# Reshaping a minibinder for a bacterial peptidase A2 domain-containing protein

Target sequence: MPILHVHYDGEGKTPEGKIVKIPPGITLTQHGPVVQVIIGLSQTFSDQLLQQGNALPTPVSGNALIDTGASATCIDDEVAQRIGLPAIDVVSIASASHAVTQQNVYPVQMEIVGSPIRVNVPRAIGANLQVQGIIALIGRDYLQHCTLHYNGIAGSITLSI

Starting binder: NRRRKRRNFRENWRFYKRFLDEELGPFYTKEELKELKKLVKKALKELLEEELESDEDLSDDESFMKALRAFRRVMIEFNRSRQ

Modelled complex:
Amino acid sequence: MPILHVHYDGEGKTPEGKIVKIPPGITLTQHGPVVQVIIGLSQTFSDQLLQQGNALPTPVSGNALIDTGASATCIDDEVAQRIGLPAIDVVSIASASHAVTQQNVYPVQMEIVGSPIRVNVPRAIGANLQVQGIIALIGRDYLQHCTLHYNGIAGSITLSI
Amino acid sequence: NRRRKRRNFRENWRFYKRFLDEELGPFYTKEELKELKKLVKKALKELLEEELESDEDLSDDESFMKALRAFRRVMIEFNRSRQ
């Protein structure tokens, strides 16, 4: 059973320039349950490229936010283009401003760094996430199959699948 | 040539059947997945028939991309009709 445990240690500087540890609960509160991920093609697409004698595209690493407020897992569109992910569907997203935008759906595999967790996300929704400093949101479509422990007092999370 | 075009059809169908079964299965009922496979196979057969009637000689990469666009069209139409 794959398990991720993260303790959110941080560092700051005193006015004198001395390095001090930031309490993990403060770090978790300020930044949220961020994990490092590697995003690439889903397993079936990767297997097909290899069977054809083709090189796999270079995966992209970056930060992802575990987000219980998101119904669907999202990846950044620029990241998807950089990998060369195929769009396998298009969905319509209505905004509060009455604008309807169409978003690509990508077949991805997401590895969580520091753990054996590697999961296909065959319908990841494209979004603009760069302003948030992340490349993915891990939503409830993923989390419904997981146990997530969020320990705000200790400043840690545990995710198991 | 016609032999290569038929081989590309078989390889593309085998791939999308596998993708539907192994990755997309949890998003659909058993009945929906069966119908979706039928629609995808039909779209790929129609693409083969068009290629056999034309002078086009697609590379393996071009054939794969054409099949991807056909698959995507089926997915968009199928998922829209479920609403």
């Amino acid at each position: 059973m794959p398990i991720l445990h993260v303790h959110y240690d941080g560092e700051g500087k005193t006015p004198e320039g001395k390095i001090v540890k930031i309490p993990p609960g403060i770090t978790l509160t300020q930044h949220g349950p961020v994990v490092q991920v590697i995003i690439g093609l889903s397993q079936t697409f990767s297997d097909q490229l290899l069977q054809q004698g083709n090189a796999l595209p270079t995966p992209v690493s970056g930060n992802a936010l575990i987000d219980t407020g998101a119904s669907a897992t999202c990846i950044d569109d620029e990241v998807a283009q950089r990998i060369g992910l195929p769009a396998i569907d298009v969905v319509s997203i209505a905004s509060a401003s009455h604008a309807v935008t169409q978003q690509n759906v990508y077949p991805v595999q997401m590895e969580i760094v520091g753990s054996p967790i590697r999961v296909n996300v065959p319908r990841a929704i494209g979004a603009n996430l760069q302003v948030q400093g992340i490349i993915a949101l891990i939503g409830r479509d993923y989390l419904q199959h997981c146990t997530l422990h969020y320990n705000g007092i200790a400043g840690s999370i545990t995710l198991s699948i | 040539n016609r032999r290569r075009k038929r081989r590309n059809f078989r390889e593309n169908w085998r791939f999308y059947k596998r993708f539907l079964d192994e990755e997309l299965g949890p998003f659909y009922t058993k009945e929906e997945l069966k119908e979706l496979k039928k629609l995808v196979k039909k779209a790929l057969k129609e693409l083969l028939e068009e290629e056999l009637e034309s002078d086009e000689d697609l590379s393996d990469d071009e054939s794969f991309m054409k099949a991807l666009r056909a698959f995507r069209r089926v997915m968009i139409e199928f998922n829209r009709s479920r609403q």

All structures and effects on binding here are computed rather than measured, reflecting how a structure prediction model judges the interface.

## Helix 1 and its partner, helix 3

What does p.Arg18Ser/p.Phe71Ile do to the starting binder?

It is expected to hurt greatly. In helix 1, Arg18 touches target Thr44 and forms a salt bridge with target Asp47, while Phe71 in helix 3 rests against target Ile88. The mutant cannot be placed reliably, and either replacement could be responsible.

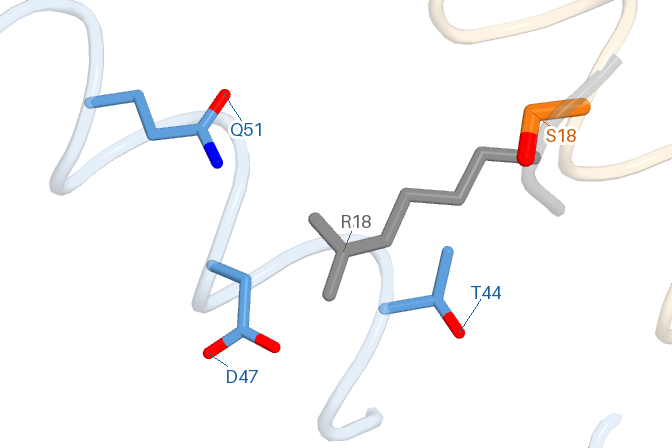
Binder p.Arg18Ser, with the old side chain gray, the new one orange, and target Thr44, Asp47 and Gln51 blue. Here and below, any dashes link polar atoms that lie close in one sampled model; the discussion ignores those that don't recur across predictions.

How does p.Glu23Ser/p.Phe27Glu fare?

This helix 1 pair is predicted to be very harmful, leaving the docking uncertain. Glu23 hydrogen-bonds to target Ser42, Thr44 and the Gln43 backbone, and Phe27 lies against target Pro122 and Arg123. Serine may be too short for that network, and glutamate offers no aromatic face.

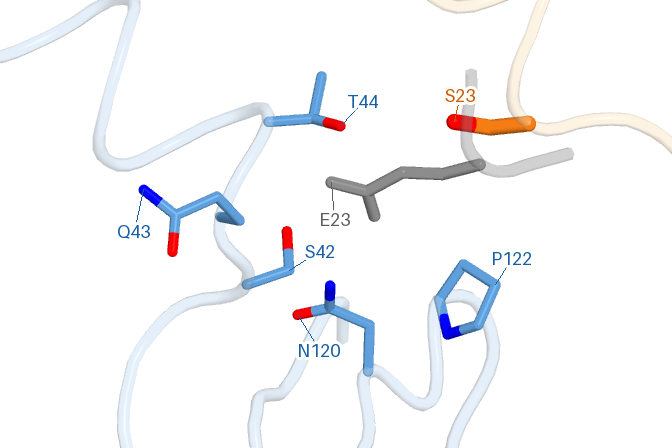
Binder p.Glu23Ser beside target Ser42, Gln43 and Thr44.

What follows from p.Glu23Leu/p.Arg72Met?

Severe harm is predicted, with no dependable binding geometry. Leucine cannot make Glu23's side-chain hydrogen bonds, and methionine removes the charge of Arg72, which lies along target Ala87 and Ile88.

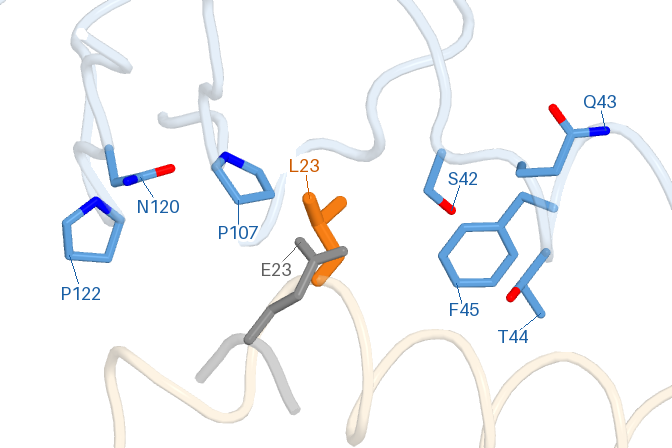
Binder p.Glu23Leu near target Ser42, Thr44 and Pro122.

What about p.Arg18His/p.Glu23Leu/p.Leu24Glu/p.Arg72Glu?

This mutant is also expected to hurt badly, and its placement is unresolved. Besides altering three charged interface residues, it puts an acid where hydrophobic Leu24 meets target Pro122 and Arg123. The starting binder remains the working design.

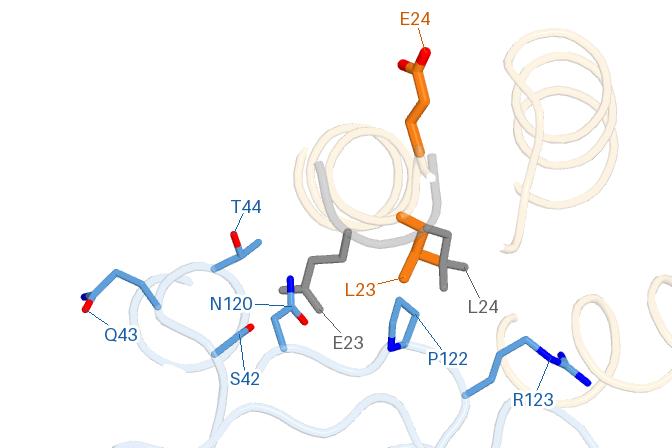
Binder p.Glu23Leu/p.Leu24Glu with target Thr44, Pro122 and Arg123.

How does p.Glu23Asp/p.Glu50Lys/p.Asp60Glu/p.Ile76Val compare?

It is predicted to be helpful and becomes the working design. Asp23 retains a hydrogen bond to target Thr44 and contact with target Pro122, so Glu23's wider network appears dispensable. Val76, like isoleucine, meets target Asp89 and Val90. Glu60 newly grazes target Gln52, while position 50 in helix 2 stays off the interface. Arg72 gains a hydrogen bond to the target's Ala87 backbone, and Arg18 loses its salt bridge. No single replacement can be credited.

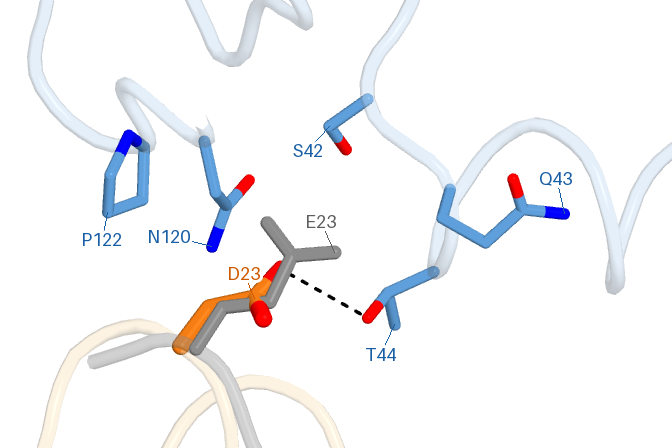
Binder p.Glu23Asp beside target Ser42, Thr44 and Pro122.

What happens with p.Asp23Val/p.Glu60Met/p.Asp61Lys/p.Phe64Glu?

The prediction is strongly harmful, with no trustworthy arrangement of the chains. The replacements remove the side chains that hydrogen-bond to target Thr44 (Asp23) and graze target Gln52 (Glu60), and reverse the charge of Asp61, a partner of target Asn54. Replacing Phe64 with an acid beside target Phe45 is plausibly costly too.

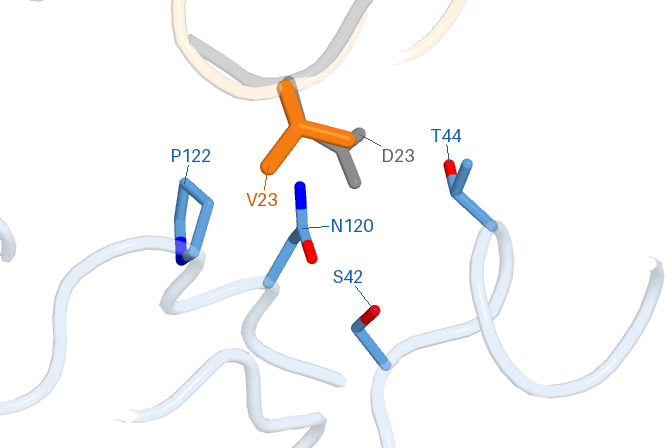
Binder p.Asp23Val, overlaid on the earlier pose, near target Thr44 and Pro122.

## Around target Phe45 and the Ile88–Val90 strand

What is the effect of p.Tyr16Phe/p.Leu68Ile?

The pair is expected to help, and both replacements are carried forward. In helix 3, Ile68 keeps leucine's contact with target Phe45 and adds target Pro86, while Phe71 regains target Ile88. Position 16 in helix 1 only brushes target Phe45, with or without its hydroxyl. A closer hydrophobic fit may explain the gain.

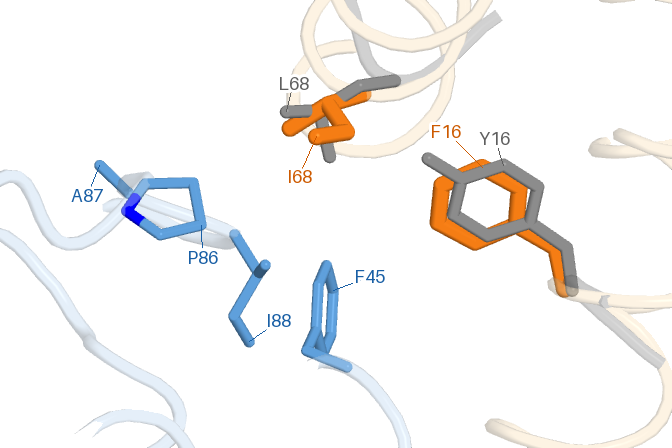
Binder p.Tyr16Phe/p.Leu68Ile with target Phe45, Pro86 and Ile88.

How does p.Val76Arg/p.Asn79Val turn out?

It is predicted to be very harmful. Arg76 still meets target Val90, but Val79 cannot reproduce asparagine's hydrogen bond to target Asp89. Arg72 also switches its hydrogen bond from the target's Ala87 backbone to target Asn104. Helix 3 may therefore fit the strand less well.

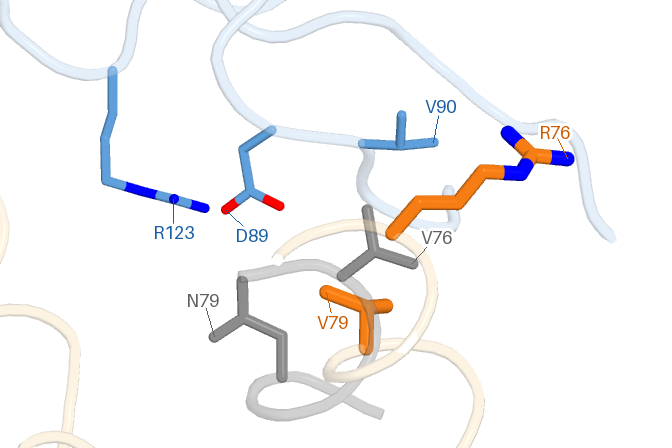
Binder p.Val76Arg/p.Asn79Val beside target Asp89, Val90 and Arg123.

What does p.Phe19Gln/p.Glu60Gln/p.Arg72His/p.Asn79Leu do?

It is expected to hurt severely, and no reliable complex emerges. Phe19's ring, which meets target Thr44, Phe45 and Ile88, gives way to a polar amide, and Glu60 loses its charge beside target Gln52. Arg72 and Asn79, hydrogen-bond partners of target Ala87 and Asp89, go as well.

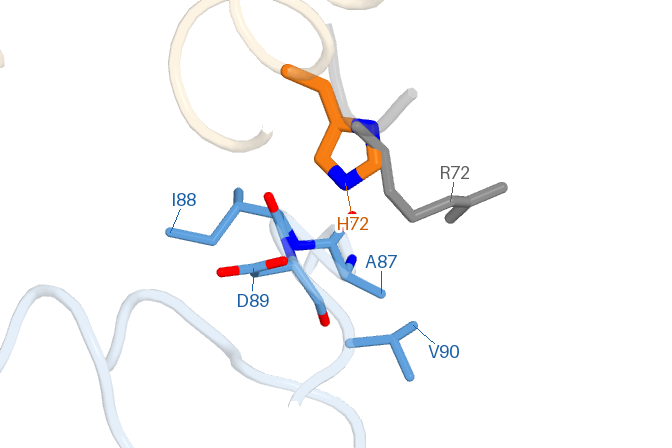
Binder p.Arg72His along target Ala87 to Val90.

And p.Glu11Ile/p.Phe16Tyr/p.Phe27Met/p.Glu60Pro?

This mutant is predicted to be harmful. Met27 keeps target Arg123 but loses the ring's contact with target Pro122, and position 11 still skims target Gln48 and Gln51. Tyr16 engages target Phe45 more fully, while Pro60 trades target Gln52 for a backbone hydrogen bond to target Asn54. These mixed changes point to no clear cause.

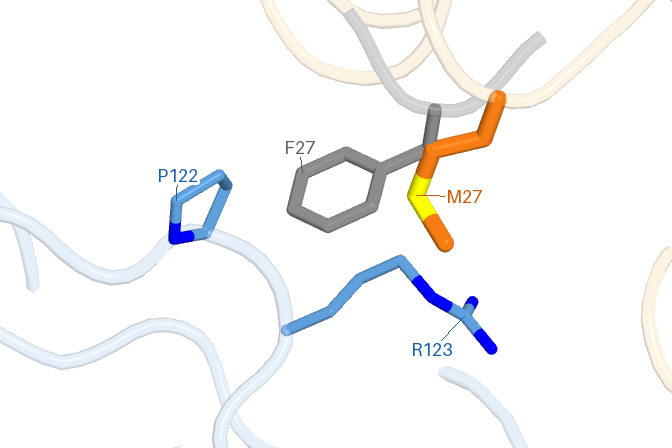
Binder p.Phe27Met with target Pro122 and Arg123.

What comes of p.Phe15Trp/p.Asp23Ala/p.Tyr28Leu/p.Phe71His?

Great harm is expected, and the binder's position becomes uncertain. Tryptophan may crowd Phe15's site against target Thr44, Phe45 and Gln48. Alanine removes the acid at 23, histidine brings polarity beside target Ile88, and leucine replaces a loop tyrosine that skims target Arg123.

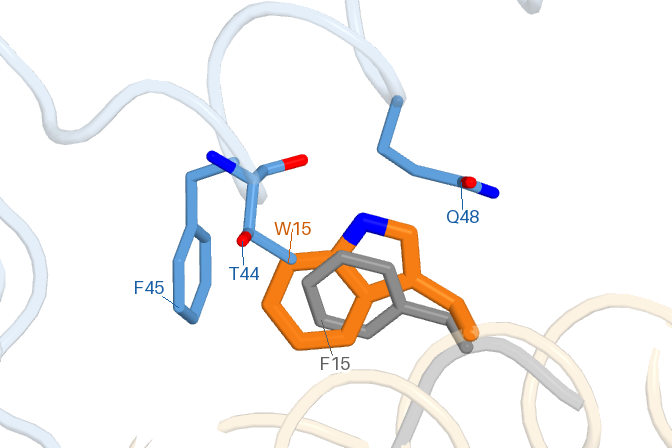
Binder p.Phe15Trp, overlaid on the earlier pose, near target Thr44, Phe45 and Gln48.

## The target helix and nearby loops

How does p.Asp61Phe/p.Met65Gln fare?

This helix 3 pair is expected to help and joins the working design. Phe61 exchanges aspartate's hydrogen bond to target Asn54 for packing against target Leu49 and Asn54, and Phe64 now also reaches target Leu49 and Gln52. Position 65 makes no lasting contact either way. Covering the target's hydrophobic Leu49 is a plausible reason, though neither replacement is tested alone.

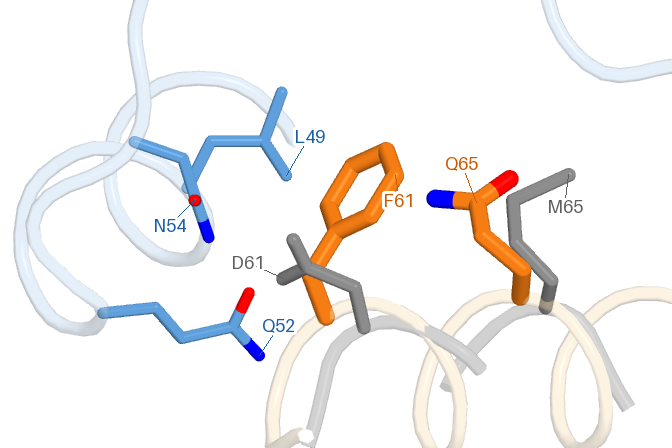
Binder p.Asp61Phe/p.Met65Gln with target Leu49, Gln52 and Asn54.

What results from p.Leu24Arg/p.Arg72Asp?

It is predicted to be highly harmful, with no credible docking. Leu24 touches target Arg123, and Arg72 spans target Ala87, Ile88 and Asp89. Each replacement would bring like charges together, so repulsion may contribute.

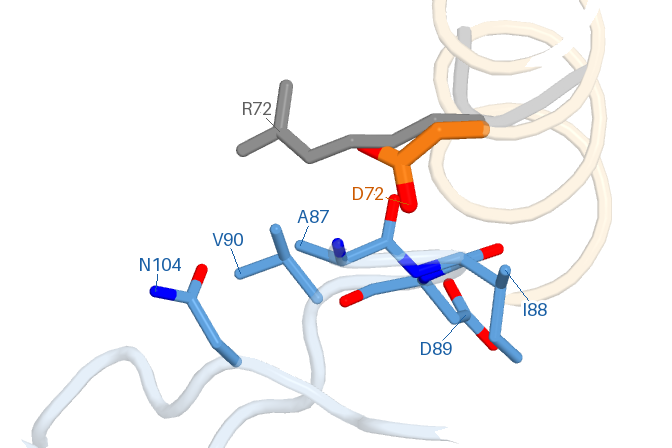
Binder p.Arg72Asp, overlaid on the earlier pose, near target Ala87, Ile88 and Asp89.

What about p.Phe15Asp/p.Leu24Ile/p.Phe64Met/p.Ile68Thr?

These replacements are expected to hurt greatly, leaving the interface undefined. Phe15, Phe64 and Ile68 all surround target Phe45, and smaller or more polar side chains probably dismantle that cluster. Ile24 also changes the shape offered to target Arg123.

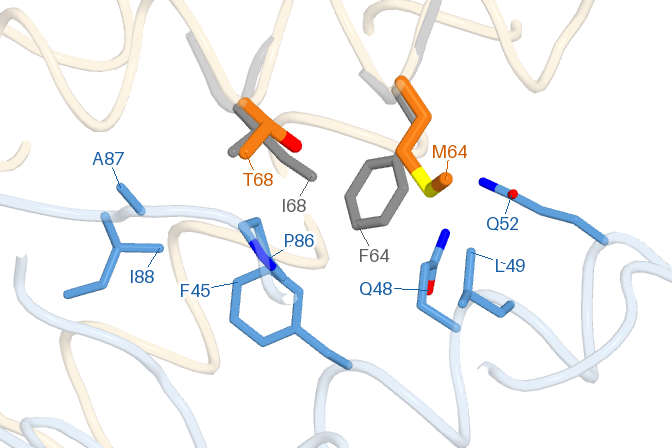
Binder p.Phe64Met/p.Ile68Thr, overlaid on the earlier pose, near target Phe45, Leu49 and Pro86.

## The target strand and the binder's aromatic face

What does p.Glu56Asp/p.Met75Lys change?

It is predicted to be harmless but no real help, so the working design stands. In helix 3, Lys75 keeps methionine's contact with target Asp89 and adds a salt bridge, while loop position 56 stays off the interface. The cost of shedding water from both charges may offset their pairing.

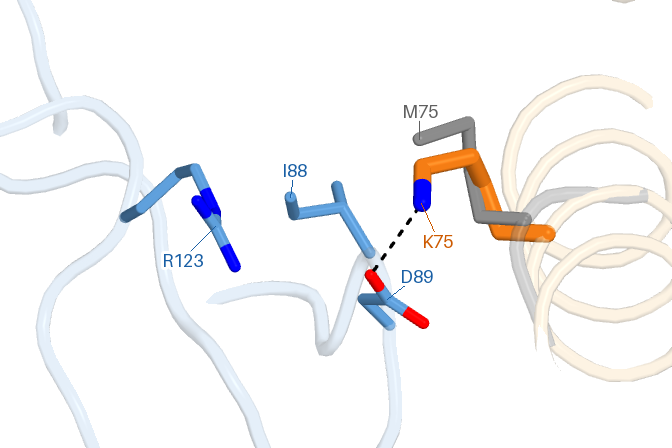
Binder p.Met75Lys beside target Ile88, Asp89 and Arg123.

How does p.Arg18Ala/p.Phe19Val/p.Tyr28Gln/p.Arg72Glu compare?

The predicted effect is very harmful, and the mutant has no settled placement. Arg18 and Tyr28 make only glancing contacts by now. Likelier causes are the loss of Phe19's ring against target Phe45 and the new acid near target Asp89.

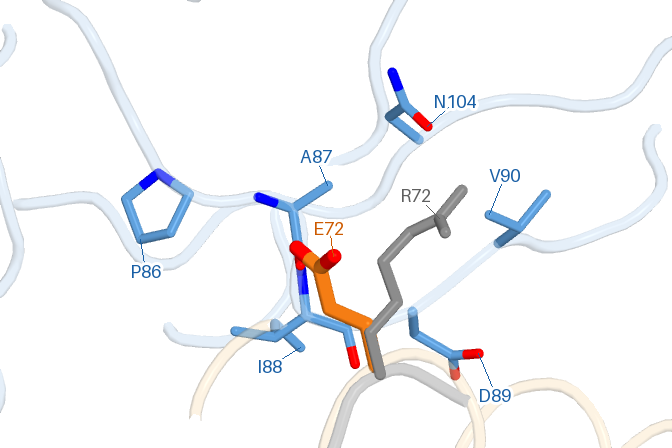
Binder p.Arg72Glu, overlaid on the earlier pose, near target Ala87, Ile88 and Asp89.

What happens with p.Phe15Met/p.Arg72His?

It is expected to hurt badly. Met15 keeps target Phe45 and Gln48 but loses target Thr44. His72 hydrogen-bonds to the target's Ala87 backbone yet no longer lies along target Ile88 and Asp89, suggesting that arginine's reach matters.

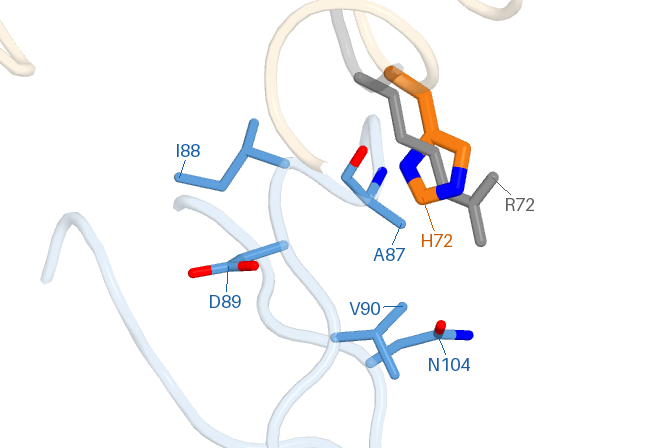
Binder p.Arg72His with target Ala87, Ile88 and Asp89.

What is the effect of p.Phe19Tyr/p.Tyr28Leu/p.Phe64Leu/p.Met75Thr?

Major harm is predicted, although Tyr19 and Thr75 gain hydrogen bonds to the target backbone at Pro122 and Ile88. Leu64 loses target Phe45 and only grazes target Gln48, Leu49 and Gln52. Leu28 leaves the interface, and Ile68 loses target Pro86. The new bonds apparently do not repay the lost packing.

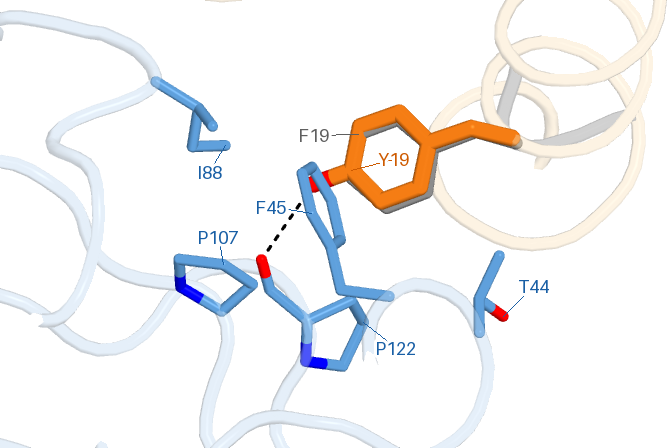
Binder p.Phe19Tyr near target Thr44, Phe45 and Pro122.

## The whole interface

The best design carries p.Tyr16Phe/p.Glu23Asp/p.Glu50Lys/p.Asp60Glu/p.Asp61Phe/p.Met65Gln/p.Leu68Ile/p.Ile76Val. Together these are expected to help greatly relative to the start, and the interface is modelled with confidence.

Final sequence: NRRRKRRNFRENWRFFKRFLDEDLGPFYTKEELKELKKLVKKALKELLEKELESDEDLSEFESFQKAIRAFRRVMVEFNRSRQ

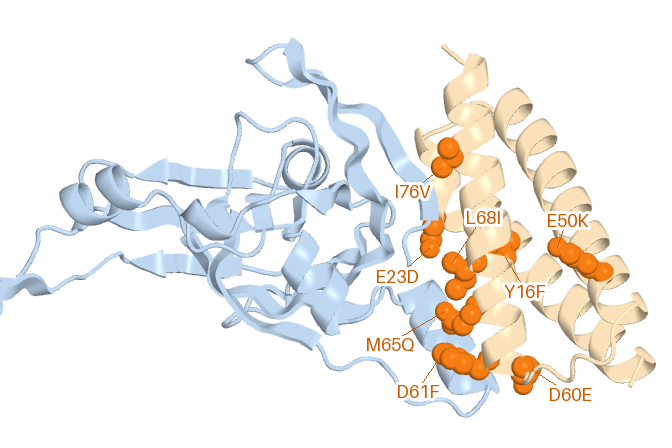
The final complex, with the target pale blue, the binder pale orange and side chains that differ from the start as orange spheres.

The predictions favor a broad hydrophobic face against the target helix: binder Phe15, Phe19, Phe64 and Ile68 around target Phe45, with Phe61 extending over target Leu49. They favor an acid at binder position 23 to hydrogen-bond with target Thr44, and nonpolar Leu24 and Phe27 against target Arg123. Along the target's Ala87–Val90 stretch, they favor hydrophobic side chains at binder 71 and 76, a long arginine at 72, and asparagine at 79 to bond with target Asp89. Binder position 75 accepts methionine or lysine.

Because every mutant combines replacements, these preferences are inferences. The predictions argue against shrinking the central aromatic residues or making them polar, removing the acid at 23, replacing Arg72, and giving up packing for extra hydrogen bonds.